Client: The target is a bacterial HD domain-containing protein.

Target sequence: MHKDLLDLLLALDRVPQDPRWHPEGDALFHSLQVFDLARRETADRSLWAAALLHDVGKAFACADHAEEGADVLAELVCPRIVWLVRHHLHLLRAPGATKRRLRRTKALADLARLRRWDVGGRSPEATVLRPEAAVELLLDGADWTLLSMGGEPAPSDDLRKEPLA

Starting minibinder sequence: MKTIREKFEEKIVEAEKLLKKYIKEVKDEEMRKNLKIMVKLIKAKNYRRLLALAPIRAYRIKELGLDELHNLFPQISKDYYALKRAGENV

Co-folded model of the target and the binder:
């Protein structure tokens, strides 16, 4: 798992982003900033993983990096992380429908946190961990068993059936 | 004019040929095992899992100089997701 996650993360190196919304430049630097914000706010390792890995699809996706990245991560990580990555753009693209469907749930709170970190991880001058160190921190200790495919279950709601606005 | 399904299936045939070629040629035993897994997934028509594993292995495939395979998988993935969006069974 460590090497597989590291290779996915390294594939983001020098993947360009729209400078109007991403002054930080490449997707790897962005992902490492989002990971650091998650680590500062929560001890929830699944949220750390979602933060670090949310954009891995940008290295290979042709249509929807959230959906295609989640499909790849489903071979490596637990259903909760996969769900968070798959749906991480729903509060941006369909905020009203997402809030109504997930009202008063932990899943909504998780998506809102992840969205906030995603926006906040856009500093061109941030100091970030090396990718190897980030993956090592994510997997350190017994908590990694919750991150693997047999770990935490997905929320019961499947937002994939809703059209994006 | 070829359909997206026909283009996809042609690329799958090409990928299987390349995988079998590289299985014989690579010196890295871990990569040989990974390529054999990919052949098994093609034979089972489990393209979802094949195309989930391809990005996971892409960095190592490029590092080992397997350029034809590295370049082919993104093209297969493009066709796969186009078929999926069109409601085709893949």
């Amino acid at each position: 798992m460590h090497k597989d996650l590291l290779d996915l993360l390294l594939a983001l190196d020098r993947v360009p982003q729209d400078p109007r919304w991403h002054p930080e430049g490449d997707a790897l630097f962005h992902s490492l900033q989002v990971f650091d914000l998650a680590r500062r706010e929560t001890a929830d390792r699944s949220l750390w993983a979602a933060a670090l890995l949310h954009d891995v699809g940008k290295a290979f996706a042709c249509a929807d990096h959230a959906e295609e990245g989640a499909d790849v991560l489903a071979e490596l990580v637990c259903p909760r992380i996969v769900w968070l990555v798959r749906h991480h753009l729903h509060l941006l693209r369909a905020p009203g429908a997402t809030k109504r469907r997930l009202r008063r749930t932990k899943a909504l709170a998780d998506l809102a946190r992840l969205r906030r970190w995603d926006v906040g991880g856009r500093s061109p001058e941030a100091t970030v961990l090396r990718p190897e160190a980030a993956v090592e921190l994510l997997l350190d200790g017994a908590d990694w068993t919750l991150l693997s495919m047999g770990g935490e279950p997905a929320p019961s709601d499947d937002l994939r059936k809703e059209p994006l606005a | 004019m070829k359909t997206i399904r026909e283009k996809f299936e042609e690329k799958i045939v090409e990928a299987e040929k390349l995988l079998k070629k590289y299985i014989k040629e690579v010196k890295d035993e871990e990569m040989r095992k990974n390529l054999k897994i990919m052949v098994k997934l093609i034979k089972a028509k489990n393209y979802r899992r094949l195309l989930a594993l391809a990005p996971i292995r892409a960095y190592r495939i490029k590092e080992l100089g397997l350029d034809e395979l590295h370049n082919l998988f993104p093209q297969i993935s493009k066709d796969y997701y186009a078929l999926k969006r069109a409601g085709e069974n893949v």

Consultant: Every structure and binding outcome here is computed, not measured.

Client: Is the R60Y mutant better, worse, or the same as the starting design for binding the target?

Consultant: Worse, by prediction. The binder's Arg60, on helix 3, sits near the target's Lys3, another positive charge. Tyrosine removes that apparent repulsion, yet the mutant has no reliable bound arrangement, so the contacts don't explain the loss.

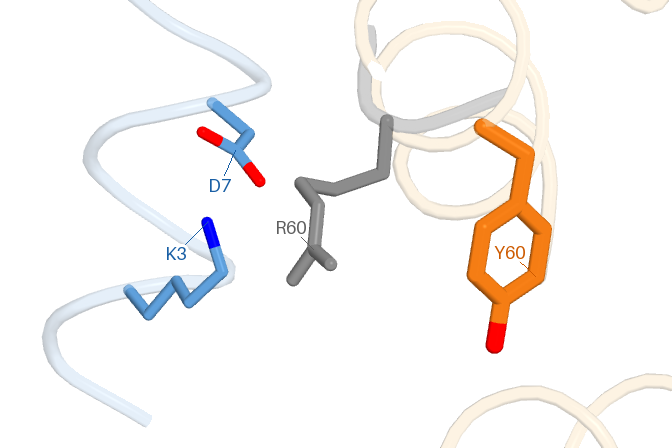
R60Y overlaid on the earlier pose near target Lys3 and Asp7, with the old side chain gray, the new one orange and target residues blue. Each close-up shows one of several predicted models, with close polar atoms joined by dashes; a bond that most other predictions lack is treated as absent in the text.

Client: How would you characterise the impact of R48M on the bound state?

Consultant: The modelled bound state is destabilised. Arg48, on the binder's helix 3, forms a salt bridge with target Glu75. Methionine is long but uncharged, and the mutant's placement is uncertain. Losing the charge pair is the likely cost.

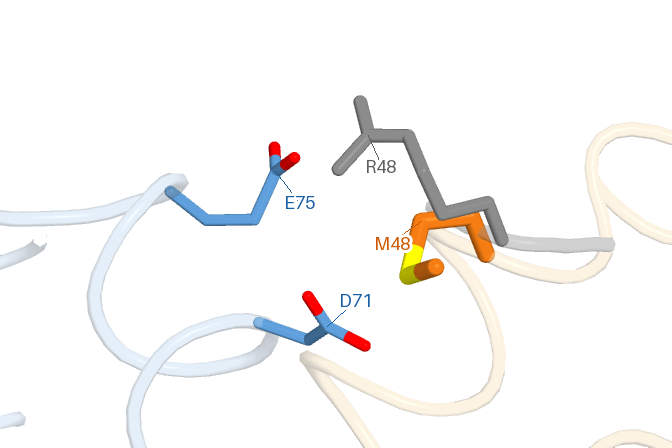
R48M beside target Asp71 and Glu75.

Client: Consider I56A. Does it raise, lower, or preserve binding?

Consultant: It lowers predicted binding. The binder's Ile56, on helix 3, nestles against target Asp4, Leu8, Val72 and Leu76, a mostly hydrophobic patch. With alanine, no dependable fit emerges, perhaps because a methyl group cannot fill that space.

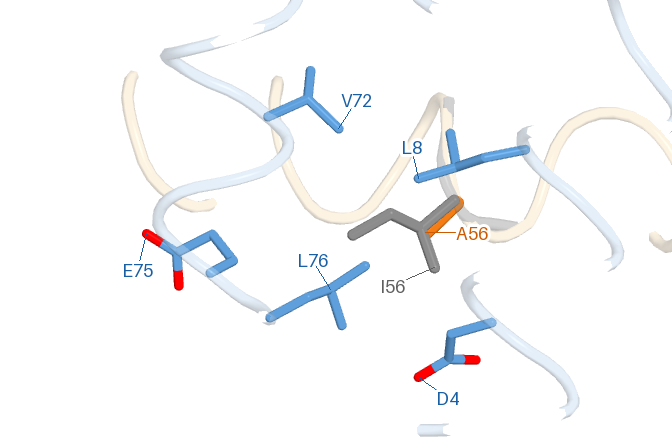
I56A overlaid on the earlier pose, with target Asp4, Leu8, Val72 and Leu76.

Client: Is the Y81I mutant a stronger binder?

Consultant: No, it is predicted to be weaker. Tyr81, on the binder's helix 4, rests against target Glu68 and hydrogen-bonds to Asp71. Isoleucine has neither the ring nor the hydroxyl, which may explain the loss, though its own contacts are unresolved.

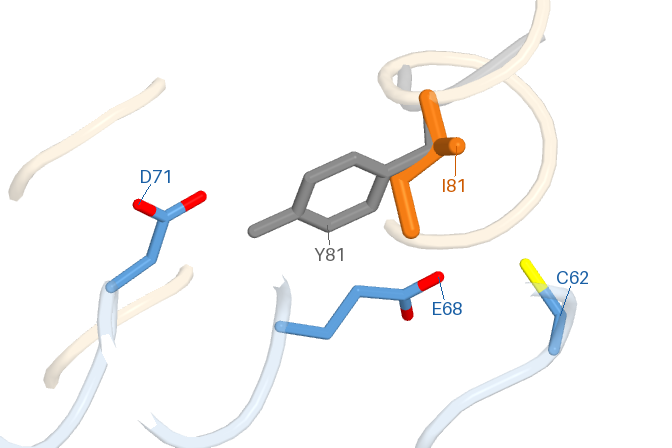
Y81I overlaid on the earlier pose, with target Cys62, Glu68 and Asp71.

Client: Does R60W make binding better, worse, or the same?

Consultant: Worse, as modelled. Tryptophan also removes the like charge near target Lys3, and again the binder cannot be placed with confidence. Large aromatics seem unsuited to this position, for reasons the contacts don't reveal.

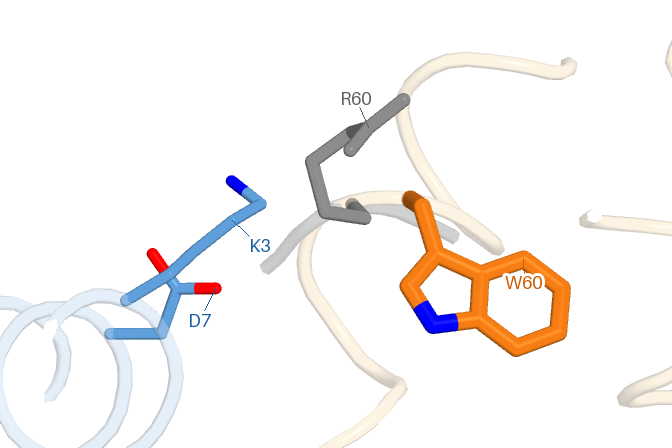
R60W beside target Lys3 and Asp7.

Client: What is the impact of A52M/Y81R on the bound state?

Consultant: It is predicted to be destabilised. The binder's Ala52, on helix 3, lies against target Val72 and Glu75, where methionine might be crowded. Arginine at 81 gives up the ring that meets target Glu68. No clear binding mode emerges, and neither substitution can be blamed separately.

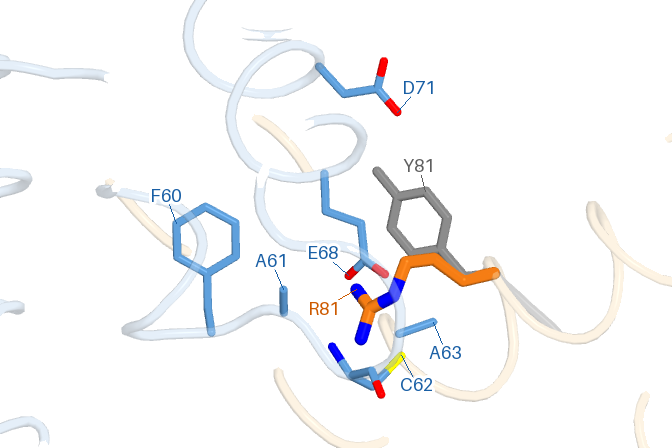
Y81R overlaid on the earlier pose, with target residues including Phe60, Glu68 and Asp71.

Client: Consider I56K/R57Y. Does it raise, lower, or preserve binding?

Consultant: It lowers computed binding. On helix 3, lysine brings a charge to the hydrophobic patch that Ile56 covers, while tyrosine forfeits Arg57's salt bridge to target Asp4. Either could hurt, and the new contacts are uncertain. The starting sequence remains the working design.

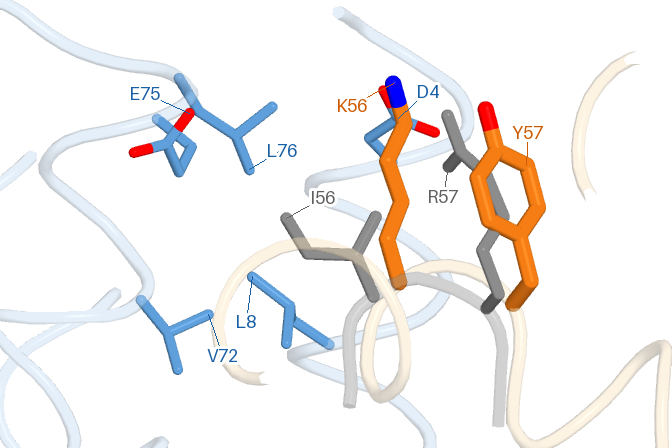
I56K/R57Y overlaid on the earlier pose, with target Asp4, Leu8, Val72 and Leu76.

Client: Is the R49K/Y59R mutant a stronger binder?

Consultant: Yes, far stronger by prediction, and it becomes the working design. Both sites are on helix 3. Where Tyr59 simply leans on target Asp7, Arg59 forms a salt bridge with it and also reaches target Leu10. Lys49 still touches target Glu75 but loses Arg49's salt bridge. The new charge pair is a plausible source of the gain, but this mutant cannot separate the two substitutions.

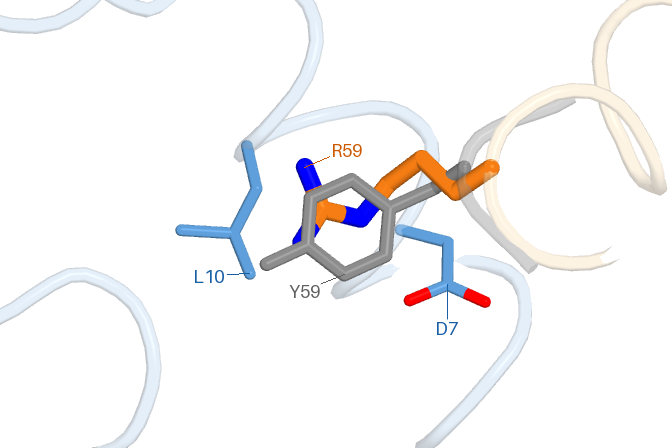
Y59R beside target Asp7 and Leu10.

Client: Is I56S better, worse, or the same as the working design?

Consultant: Far worse, as predicted. Small, polar serine replaces the isoleucine covering target Leu8, Val72 and Leu76, and the binder no longer has a trustworthy placement. Together with alanine and lysine, this suggests that position 56 needs hydrophobic bulk.

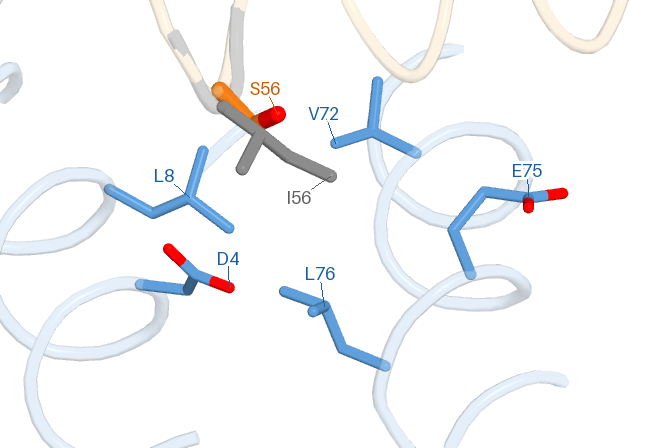
I56S overlaid on the earlier pose, with target Asp4, Leu8, Val72 and Leu76.

Client: How would you characterise the effect of K7I on the bound state?

Consultant: The computed bound state is stabilised, so K7I joins the working design. Position 7 is on the binder's helix 1, and neither lysine nor isoleucine keeps contact with the target. An effect on the binder's own fold is possible, but the interface offers no explanation.

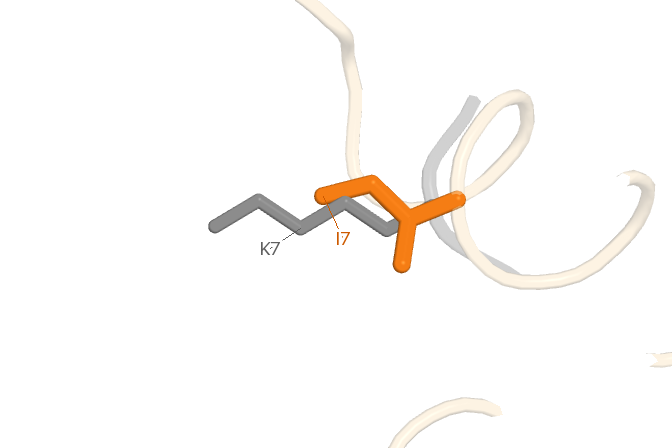
K7I, with no target residue close enough to draw.

Client: Take L18I. Does it raise, lower, or preserve binding?

Consultant: It roughly preserves predicted binding. This swaps similar hydrophobic side chains on helix 1, neither in lasting contact with the target. The working design keeps Leu18.

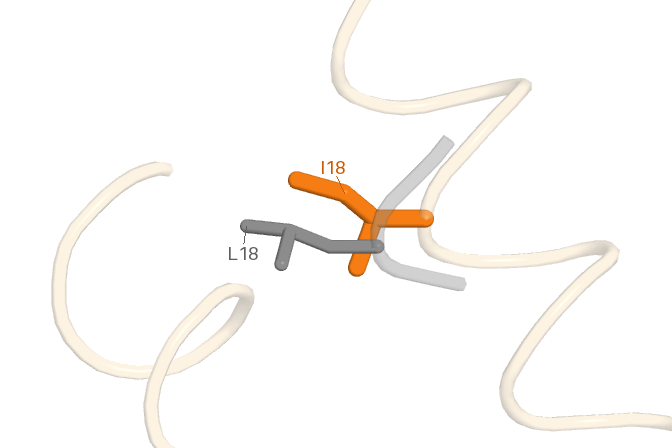
L18I, with no target residue within drawing range.

Client: Is the P55H mutant a stronger binder?

Consultant: Yes, it is expected to be much stronger, and P55H is carried forward. Pro55, on the binder's helix 3, touches target Phe60 and Val72. Histidine keeps both, adds target Gly57 and Glu68, and hydrogen-bonds to Glu68. Its ring probably suits this spot by offering both a packing surface and a hydrogen-bond donor.

Neighbouring contacts shift too. Binder Ala52, Ala54 and Arg59 gain contact with target Val72, Phe60 and Ala11, respectively, while binder Ala52, Ile56 and Lys78 let go of target Glu75, Val72 and Cys62.

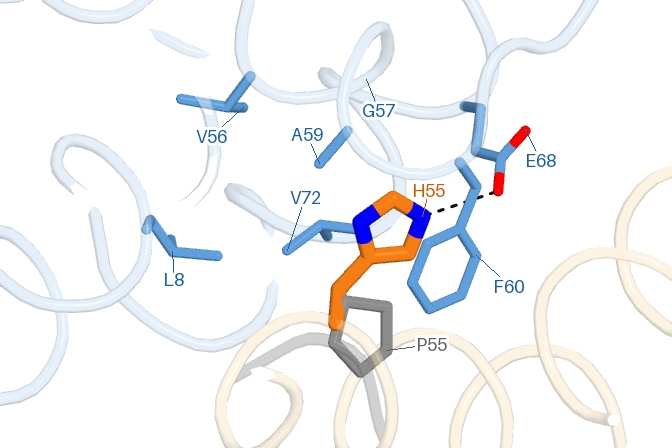
P55H among target residues including Gly57, Phe60, Glu68 and Val72.

Client: Does F73Y bind better, worse, or the same as the working design?

Consultant: Worse, in the prediction. Phe73, on the binder's helix 4, sits against target Phe60, whereas tyrosine holds no consistent contact. Binder Ala54 also loses Phe60, and His55 loses target Gly57 and the hydrogen bond to Glu68. The added hydroxyl may unsettle this cluster. Gains elsewhere, including a hydrogen bond from binder Arg48 to the backbone of target Asp71, apparently don't compensate, and Phe73 stays.

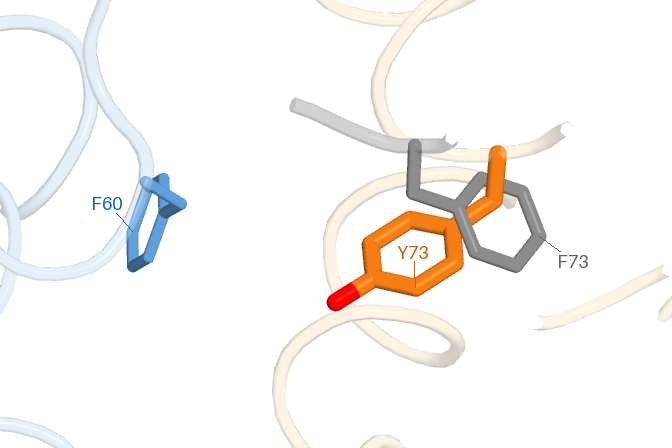
F73Y beside target Phe60.

Client: What does R59N do to the bound state?

Consultant: It destabilises the modelled complex. In the working design, Arg59 lies along target Asp7, Leu10 and Ala11, while the shorter asparagine only grazes Asp7. Binder Ile56 also trades target Leu8 for Val72. Reach seems to matter here, so arginine is retained.

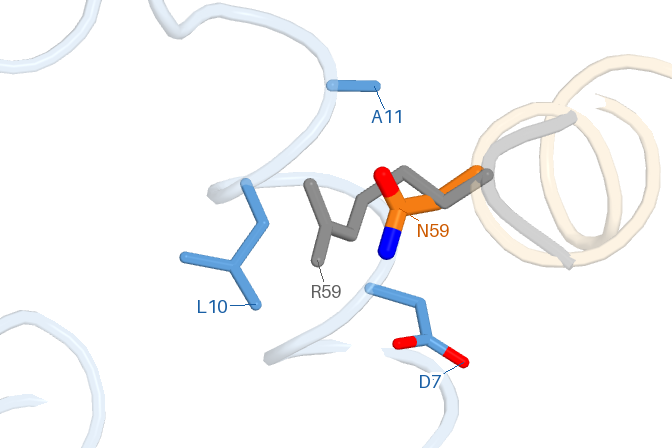
R59N beside target Asp7, Leu10 and Ala11.

Client: Consider E14K. Does it raise, lower, or preserve binding?

Consultant: Predicted binding is about the same. The charge reversal is on helix 1, where neither side chain steadily engages the target. Binder Arg85 picks up a contact with target Asp64 without evident benefit, and the working design keeps Glu14.

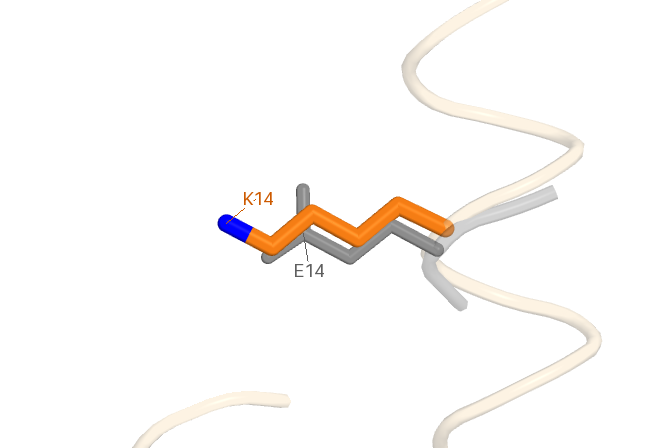
E14K, with no target residue near enough to show.

Client: Which design comes out best overall?

Consultant: The one carrying K7I/R49K/P55H/Y59R. It is predicted to bind far better than the start, with a confidently modelled interface.

Its sequence is: MKTIREIFEEKIVEAEKLLKKYIKEVKDEEMRKNLKIMVKLIKAKNYRKLLALAHIRARRIKELGLDELHNLFPQISKDYYALKRAGENV

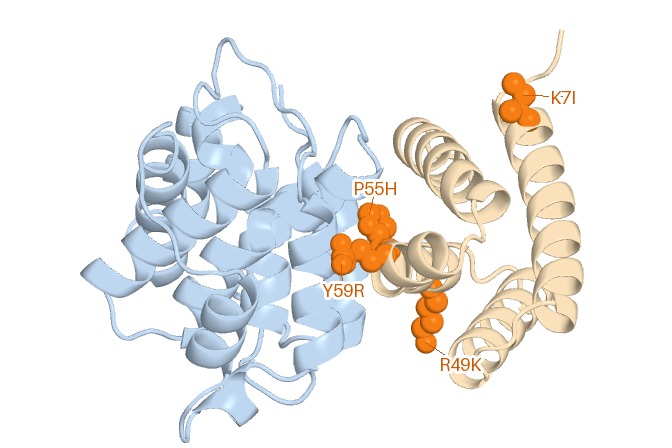
The final complex, with the target pale blue, the binder pale orange and the side chains that differ from the start as orange spheres.

Client: What does this target want from a binder?

Consultant: The predictions favor a hydrophobic centre bordered by positive charges, presented by binder helices 3 and 4 to a largely helical, acidic surface. At the centre, they favor a bulky nonpolar residue like Ile56 against target Leu8 and Leu76, and His55 fitting against target Phe60 and Val72 while hydrogen-bonding to Glu68. Binder Ala54, Phe73, Pro74 and Ser77 surround that same Phe60, and small Ala52 meets target Val72.

Around the edge, they favor a long arginine at 59 along target Asp7, Leu10 and Ala11, and Tyr81 with its hydrogen bond to target Asp71. Salt bridges join binder Arg48 to target Glu75, Arg57 to Asp4, and Lys84 to Glu67 and Asp71, although only Arg48 among these is substituted on its own. Away from the interface, binder Ile7 is favored for unclear reasons.

The predictions argue against small or polar residues at 56, methionine at 48, asparagine at 59, large aromatics at 60, an added hydroxyl at 73 and isoleucine at 81.